Changes to a nanobody against an AraC effector-binding domain-containing protein

The target is an AraC effector-binding domain-containing protein from Bacilli, possibly just one domain of it.

Target sequence: MELTIISSVRTNNFNDDRLMEKIAGLWKEASSHLNQNQIIYGVYHNYESDYKGDYTLSIAIEDSQGNPSLKIPKNGNYEIVHVDTTDEQGVVHTWKKIWESEDSRTLTRAYTYDFEKYYPNGDIEIYIAIEH

Starting nanobody, numbered sequentially rather than by an antibody scheme: QVQLVESGGGLVQTGDSLRLSCAASGRTSGLRGMGWFRQAPGKERELVAAITIIKGIAYYADFAKGRFTISRDNAKNMLYLRMSSLKPEDTAVYYCAATHAYTGLTEPEMYVYWGQGTQVTVSS

In silico complex, binder last:
């Protein structure tokens, strides 16, 4: 899967008191490059360590120019989780469940590329890279 | 590059209903969420209600549930807040806001466009 990065931010879920401001700015910066009919990717990459460490979050779209910023294995091993969009904190709660599964060792994460897929119809899925 | 203009505020009595309107103009195609926030003197700005643009899913603050309804007219780029059973504690400046983000719609920090606000005053 070949993607073009539109905007990126480096942050930490637990130690960055500007986290929400950075995420809001990320979406604003991307806004002029988005259209209504494409899948939008929120890509988590360049992990310092596990989910408690620093990471890069990028907003990306499918590459159409033959010059991708990211190449993500499309047929890699992923756990796919559908987000409950009626839950106002659905994405956050989904990640918390993933972290709980990781902590209990029912999920072993690879920490390569993880991503959120935002579909044109409003559906959201989270793809978690797993160790085989 | 998005402009938001509120209207419909005013002075009303306890128990009255009021409908706020917000006209959005400019480059609105990238918007993913809109909301109403309010601020009373000496208090922080707080969520009243938010709505997703694509699916139309609404989120409400506890005080608004059962009394207020957020809605959107996609064709006109209009956001509405229908307020019923108004109480003096609903007295505040009400702000229309918009965001490009797909999530975090209940958080004021996620909103990058804001209207000027419209005063709602509820007398006892």
């Amino acid at each position: 899967m070949e993607l073009t990065i539109i905007s990126s931010v480096r942050t930490n879920n637990f130690n960055d008191d500007r986290l929400m401001e950075k995420i809001a700015g990320l979406w604003k910066e991307a806004s002029s490059h988005l259209n209504q009919n494409q899948i939008i990717y929120g890509v988590y990459h360049n992990y310092e360590s596990d989910y408690k460490g620093d990471y890069t979050l990028s907003i990306a779209i499918e590459d159409s120019q033959g010059n991708p910023s990211l190449k993500i294995p499309k047929n890699g091993n992923y756990e796919i989780v559908h987000v409950d969009t009626t839950d106002e904190q659905g994405v956050v709660h989904t990640w918390k469940k993933i972290w709980e599964s990781e902590d209990s060792r029912t999920l072993t994460r690879a920490y390569t590329y993880d991503f959120e897929k935002y579909y044109p119809n409003g559906d959201i899925e989270i793809y978690i890279a797993i160790e085989h | 590059q998005v402009q938001l203009v509120e209207s419909g505020g005013g002075l009303v009595q306890t128990g009255d209903s009021l409908r706020l309107s917000c006209a959005a103009s400019g480059r609105t195609s990238g918007l993913r969420g809109m909301g109403w926030f309010r601020q009373a003197p000496g208090k922080e700005r707080e969520l009243v209600a938010a709505i997703t643009i694509i699916k139309g899913i609404a989120y409400y603050a506890d005080f608004a549930k059962g009394r207020f309804t957020i809605s959107r007219d996609n064709a006109k780029n209009m956001l509405y807040l229908r307020m019923s059973s108004l109480k003096p504690e609903d007295t505040a400046v009400y702000y229309c806001a918009a965001t490009h983000a797909y999530t975090g719609l209940t958080e004021p920090e996620m909103y990058v466009y804001w209207g000027q606000g419209t005063q709602v005053t509820v007398s006892s």

All structures and shifts in binding described here are computed predictions, and none has been checked by measurement.

The first candidate carries Y102F, in the binder's CDR3 loop. Set against the starting design, it is predicted to bind better. The tyrosine rests against target W27, I40 and Y118. Phenylalanine keeps W27 and Y118 and trades I40 for L34, while binder R32 gains contact with target L34 and a hydrogen bond to its backbone. This largely nonpolar patch may suit a ring without a hydroxyl, which is costly to bury unpaired. The candidate becomes the current lead.

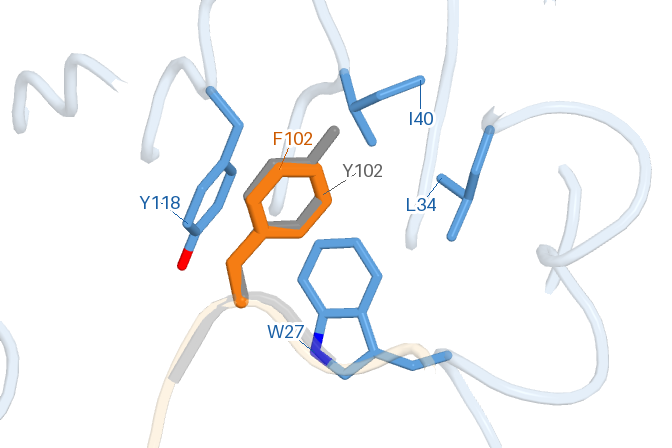
Y102F is shown with the old side chain in gray, the new one in orange, and target W27, L34, I40 and Y118 in blue. The close-ups each come from a single predicted structure, whose polar contacts are dashed; the text goes by what most predictions agree on, which may be fewer bonds.

After S29D+I57T+A58T, the binder is expected to bind much as before. In CDR1, S29 only grazes target N35, whereas aspartate forms a hydrogen bond with it. In CDR2, I57 lies against target T85 and T86, which the smaller threonine hardly reaches. Binder position 58 has no stable contact either way. A gain and a loss could be cancelling, or neither may matter much. The current lead stays.

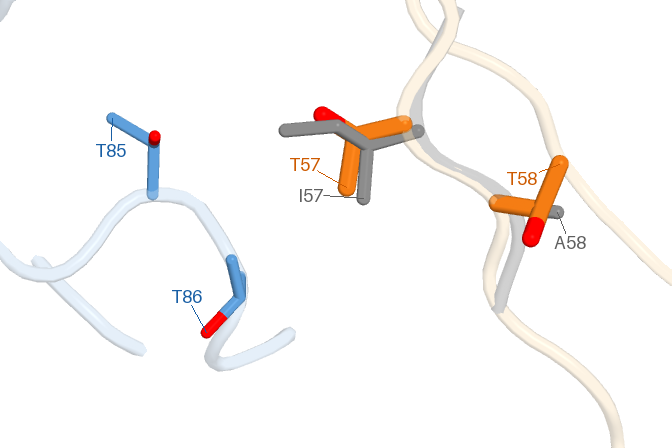
I57T+A58T is shown beside target T85 and T86.

The candidate with I57T alone shows essentially unchanged predicted binding. Threonine again draws away from target T85 and T86, and binder F102 picks up target I40. Close packing at binder position 57 appears to contribute little, and the change is not kept.

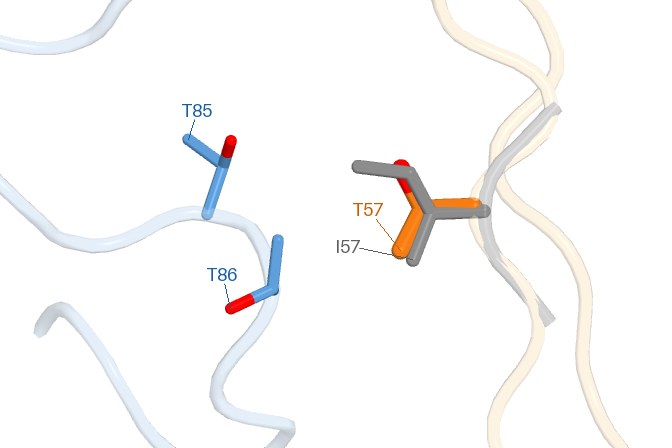
I57T is shown with target T85 and T86.

For S29D alone, modelled binding is steady. The serine's faint contact with target N35 disappears, and this time aspartate finds no lasting partner. The hydrogen bond seen earlier therefore looks unreliable. The current lead still carries only Y102F.

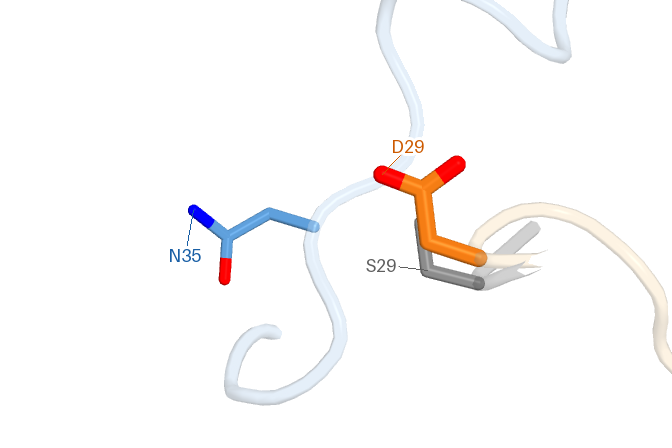
S29D is shown near target N35.

The I57L candidate is compared with the current lead, and their predicted binding is indistinguishable. Leucine has the size of isoleucine but branches differently, and it keeps target T85 while losing T86. This again suggests a tolerant position, and the change is set aside.

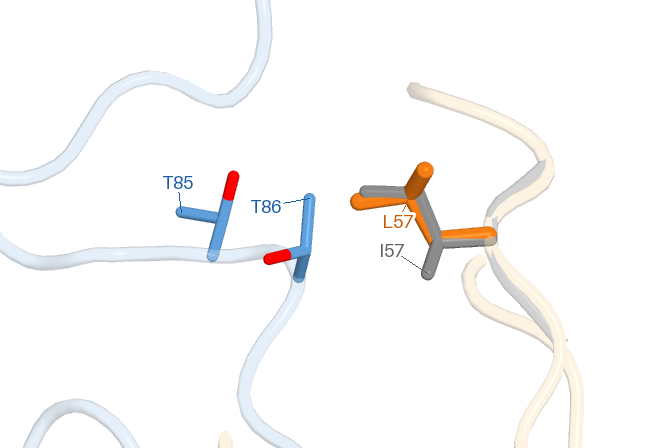
I57L is shown next to target T85 and T86.

After K55L, in CDR2, the binder is predicted to bind far more loosely. The lysine donates a hydrogen bond to target T85, lies along the strand residues G122 and D123, and forms a salt bridge with D123. Leucine retains only the G122 contact, and binder R32 also lets go of target L34. A hydrocarbon side chain can imitate the stem of lysine but not its charged tip, which probably accounts for much of the loss. The current lead keeps K55.

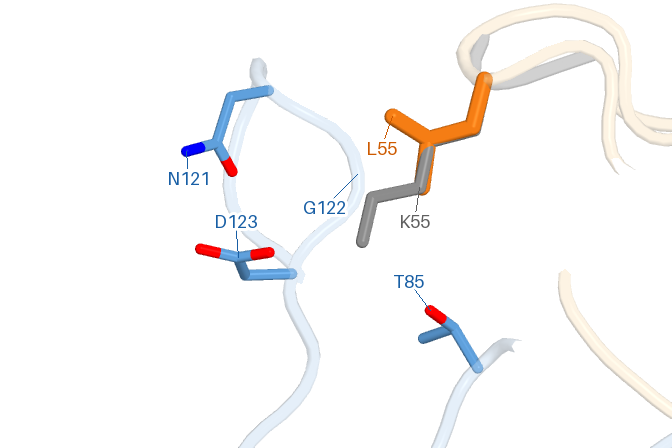
K55L is shown among target T85, N121, G122 and D123.

The K55Q+Y59K+Y113D candidate shows greatly reduced binding in the prediction. Glutamine preserves a hydrogen bond to target T85 but loses G122 and the salt bridge to D123. Binder Y59, in CDR2, bonds to the backbone of target T85 and leans on E88, while its replacement only brushes E88. In CDR3, D113 turns a marginal contact with target K28 into a salt bridge. Elsewhere, binder L105 gains target E88, but binder R32 and I57 lose target L34 and T85, respectively. The blame cannot be assigned to one change, though the new salt bridge evidently does not offset the losses. None of the three is kept.

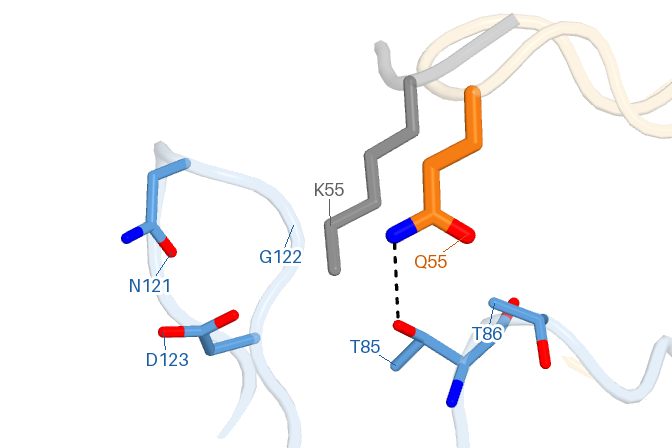
K55Q is shown with target T85, T86, N121, G122 and D123.

For T103Y, in CDR3, predicted binding is higher. Threonine touches only target V91, while tyrosine also reaches I23 on a helix and Y118 on a strand. Nearby, binder V112 takes over target A24 from binder M110, and binder Y113 settles against target K28. The larger ring plausibly fills nonpolar space that threonine leaves open. The current lead is now Y102F+T103Y.

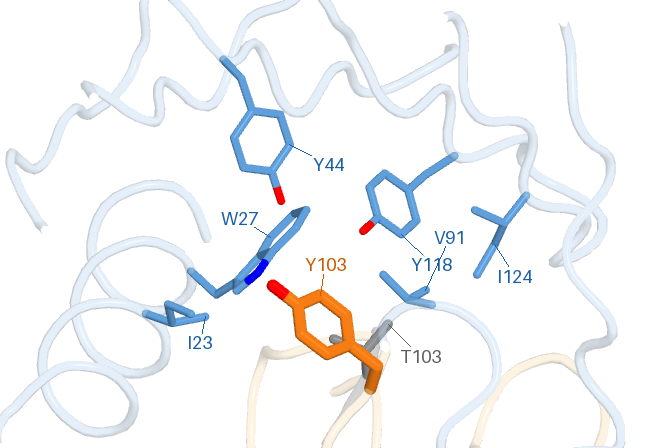
T103Y is shown among target I23, W27, Y44, V91, Y118 and I124.

Set against this lead, the A101L candidate is computed to bind about equally well. Alanine in CDR3 contacts target W27, and leucine extends along the same helix to I23 and A24. However, binder M110 loses target I23, so the leucine may mostly be claiming surface that was already covered. The change is not carried forward.

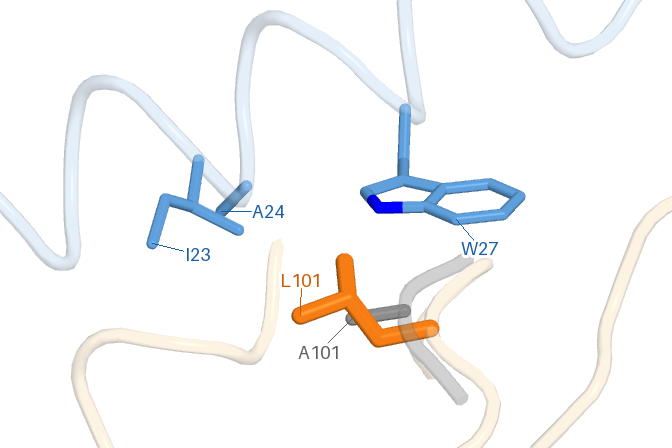
A101L is shown beside target I23, A24 and W27.

After K55G, the binder is expected to bind more loosely. With no side chain, glycine gives up the lysine's hold on target T85, G122 and D123, and binder I57 slips off target T86. As with leucine, the missing charged tip is a likely cause, although the contacts do not explain why the penalty is milder here. The current lead stands.

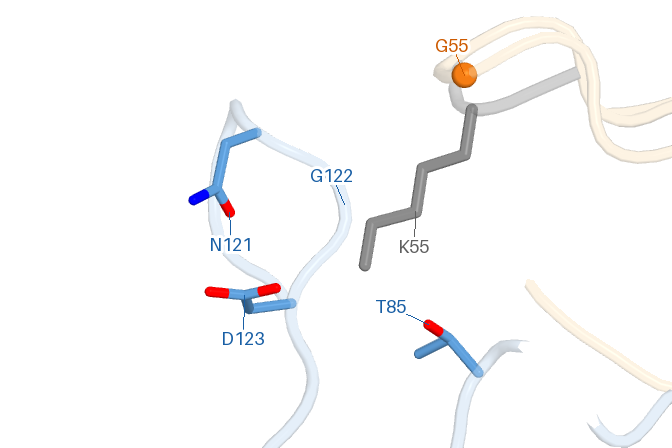
K55G is shown with target T85, N121, G122 and D123.

The E109L candidate shows about the same predicted binding as the current lead. Both side chains at this CDR3 position lie against target M20, and binder I57 loses target T86. Leucine might seem the better partner for methionine, but the carbon stem of glutamate may already supply the useful packing. E109 stays.

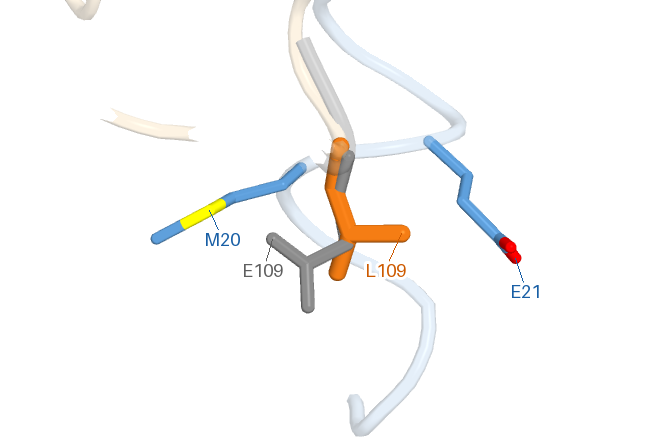
E109L is shown near target M20 and E21.

For S29D+I54V+K55G, modelled binding is lower. Binder D29 just skims target Q36. In CDR2, I54 rests on target N121 and G122, and the shorter valine keeps only N121. Glycine again removes the lysine's interactions, while binder I57 and V112 lose target T86 and A24, respectively. K55G alone gives a similar outcome, so it could be enough to explain this one, leaving the effect of valine unclear. The candidate is dropped.

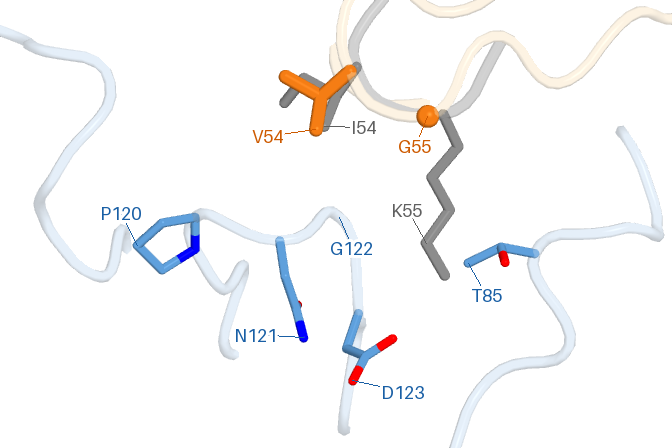
I54V+K55G is shown with target T85, P120, N121, G122 and D123.

The K55F+H100Y+G104K candidate is weighed against the current lead, and its predicted binding is far inferior. In the lead, K55 pairs with target D123, H100 in CDR3 lies along target W27, K28 and S31, and G104 sits at the fringe of target E88. The candidate cannot be placed reliably on the target, so there are no new contacts to interpret. Losing the lysine fits the earlier declines, but the added bulk in CDR3 could also contribute. The current lead is retained.

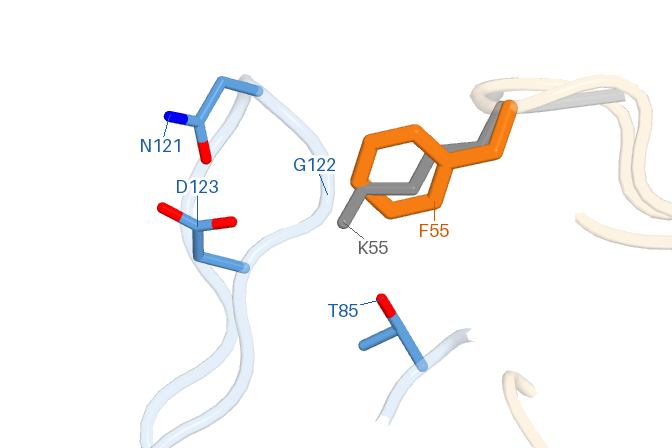
K55F is shown with target T85, N121, G122 and D123.

After I54P+I57T+H100A, the binder is predicted to hold the target much more weakly. Proline keeps target N121 but loses G122, threonine retreats from target T85 and T86, and alanine keeps target S31 while giving up W27 and K28. Binder Y103 gains a hydrogen bond to target W27, binder M110 replaces V112 against target A24, and binder Y113 loses target K28. Since I57T alone made little difference earlier, suspicion falls on a proline-constrained CDR2 or thinner coverage of the target helix, but the two cannot be separated. This candidate is discarded.

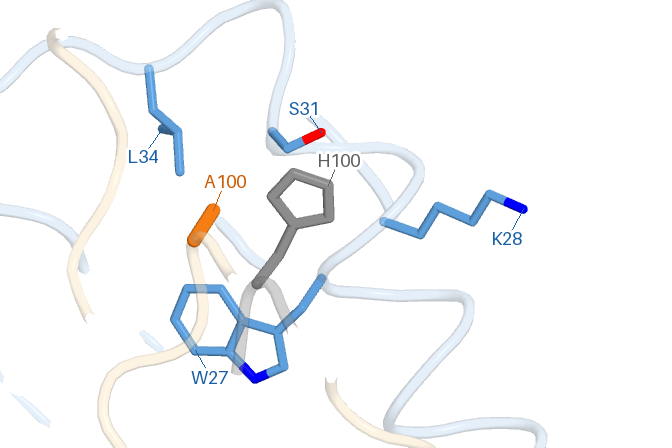
H100A is shown beside target W27, K28, S31 and L34.

The S29D+I57T+F102W candidate shows improved predicted binding. Phenylalanine contacts target W27 and Y118, and tryptophan holds both while adding the strand residues I40, G122 and I124. Binder position 29, previously unengaged, makes a backbone hydrogen bond with target Q36, while T57 again loosens contact with target T85 and T86. Fuller packing by the larger ring is a plausible explanation, since S29D and I57T were each neutral on an earlier lead. Still, F102W is not tested alone, so the gain belongs to the combination. All three changes enter the current lead.

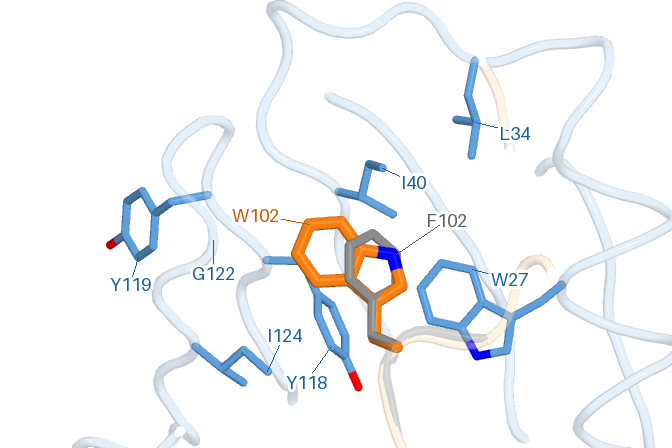
F102W is shown among target W27, L34, I40, Y118, Y119, G122 and I124.

For I54T, computed binding is lower. Threonine touches target N121 and G122 just as isoleucine does, so the contacts alone do not explain the decline. A smaller, more polar side chain may cover that surface less well or pay a price for shedding water. I54 stays.

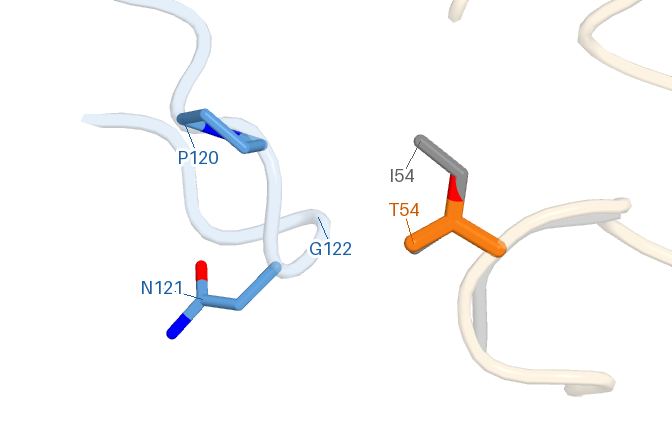
I54T is shown next to target P120, N121 and G122.

Set against the current lead, the I54Q candidate is predicted to bind far worse. Glutamine keeps target G122 but loses N121, and binder V112 loses target A24. Together with the threonine result, this suggests that the position prefers a nonpolar side chain, and that a long, flexible, polar one fits especially poorly. The change is not kept.

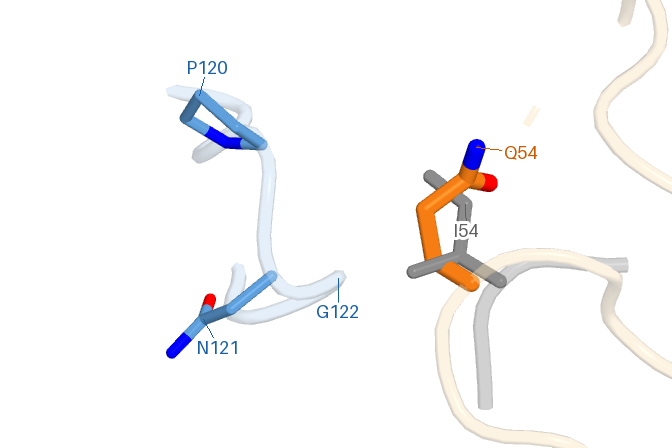
I54Q is shown with target P120, N121 and G122.

The best design overall is S29D+I57T+Y102W+T103Y relative to the start. It is predicted to bind far better than the starting nanobody, and its interface is modelled with confidence.

Final sequence: QVQLVESGGGLVQTGDSLRLSCAASGRTDGLRGMGWFRQAPGKERELVAAITIIKGTAYYADFAKGRFTISRDNAKNMLYLRMSSLKPEDTAVYYCAATHAWYGLTEPEMYVYWGQGTQVTVSS

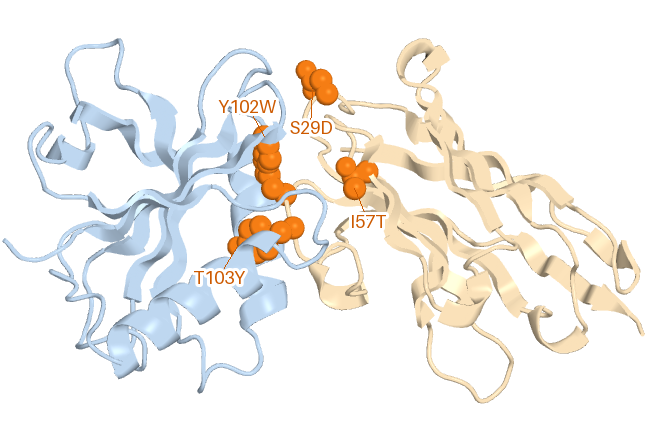
The whole final complex is shown with the target in pale blue, the binder in pale orange, and the side chains that differ from the start as orange spheres.

Against this target, the predictions favor large aromatic side chains at binder positions 102 and 103. Tryptophan at 102 spans target W27, I40, Y118, G122 and I124, and phenylalanine is preferred there over tyrosine. Tyrosine at 103 links target I23, V91 and Y118. Around this core, binder H100, A101, M110, V112 and Y113 cover the target's helical surface from M20 to S31.

In CDR2, the predictions favor lysine at 55, which reaches target T85 and pairs with D123, and nonpolar isoleucine at 54, against target N121 and G122. Binder Y59 and H100 are sensible to keep, although each is replaced only alongside other changes. The substitutions tried singly at binder positions 29, 57, 101 and 109 leave predicted binding about level, so a more hydrophobic side chain is not enough in itself. The changes to avoid are those that remove the positive charge at 55 or put a polar side chain at 54.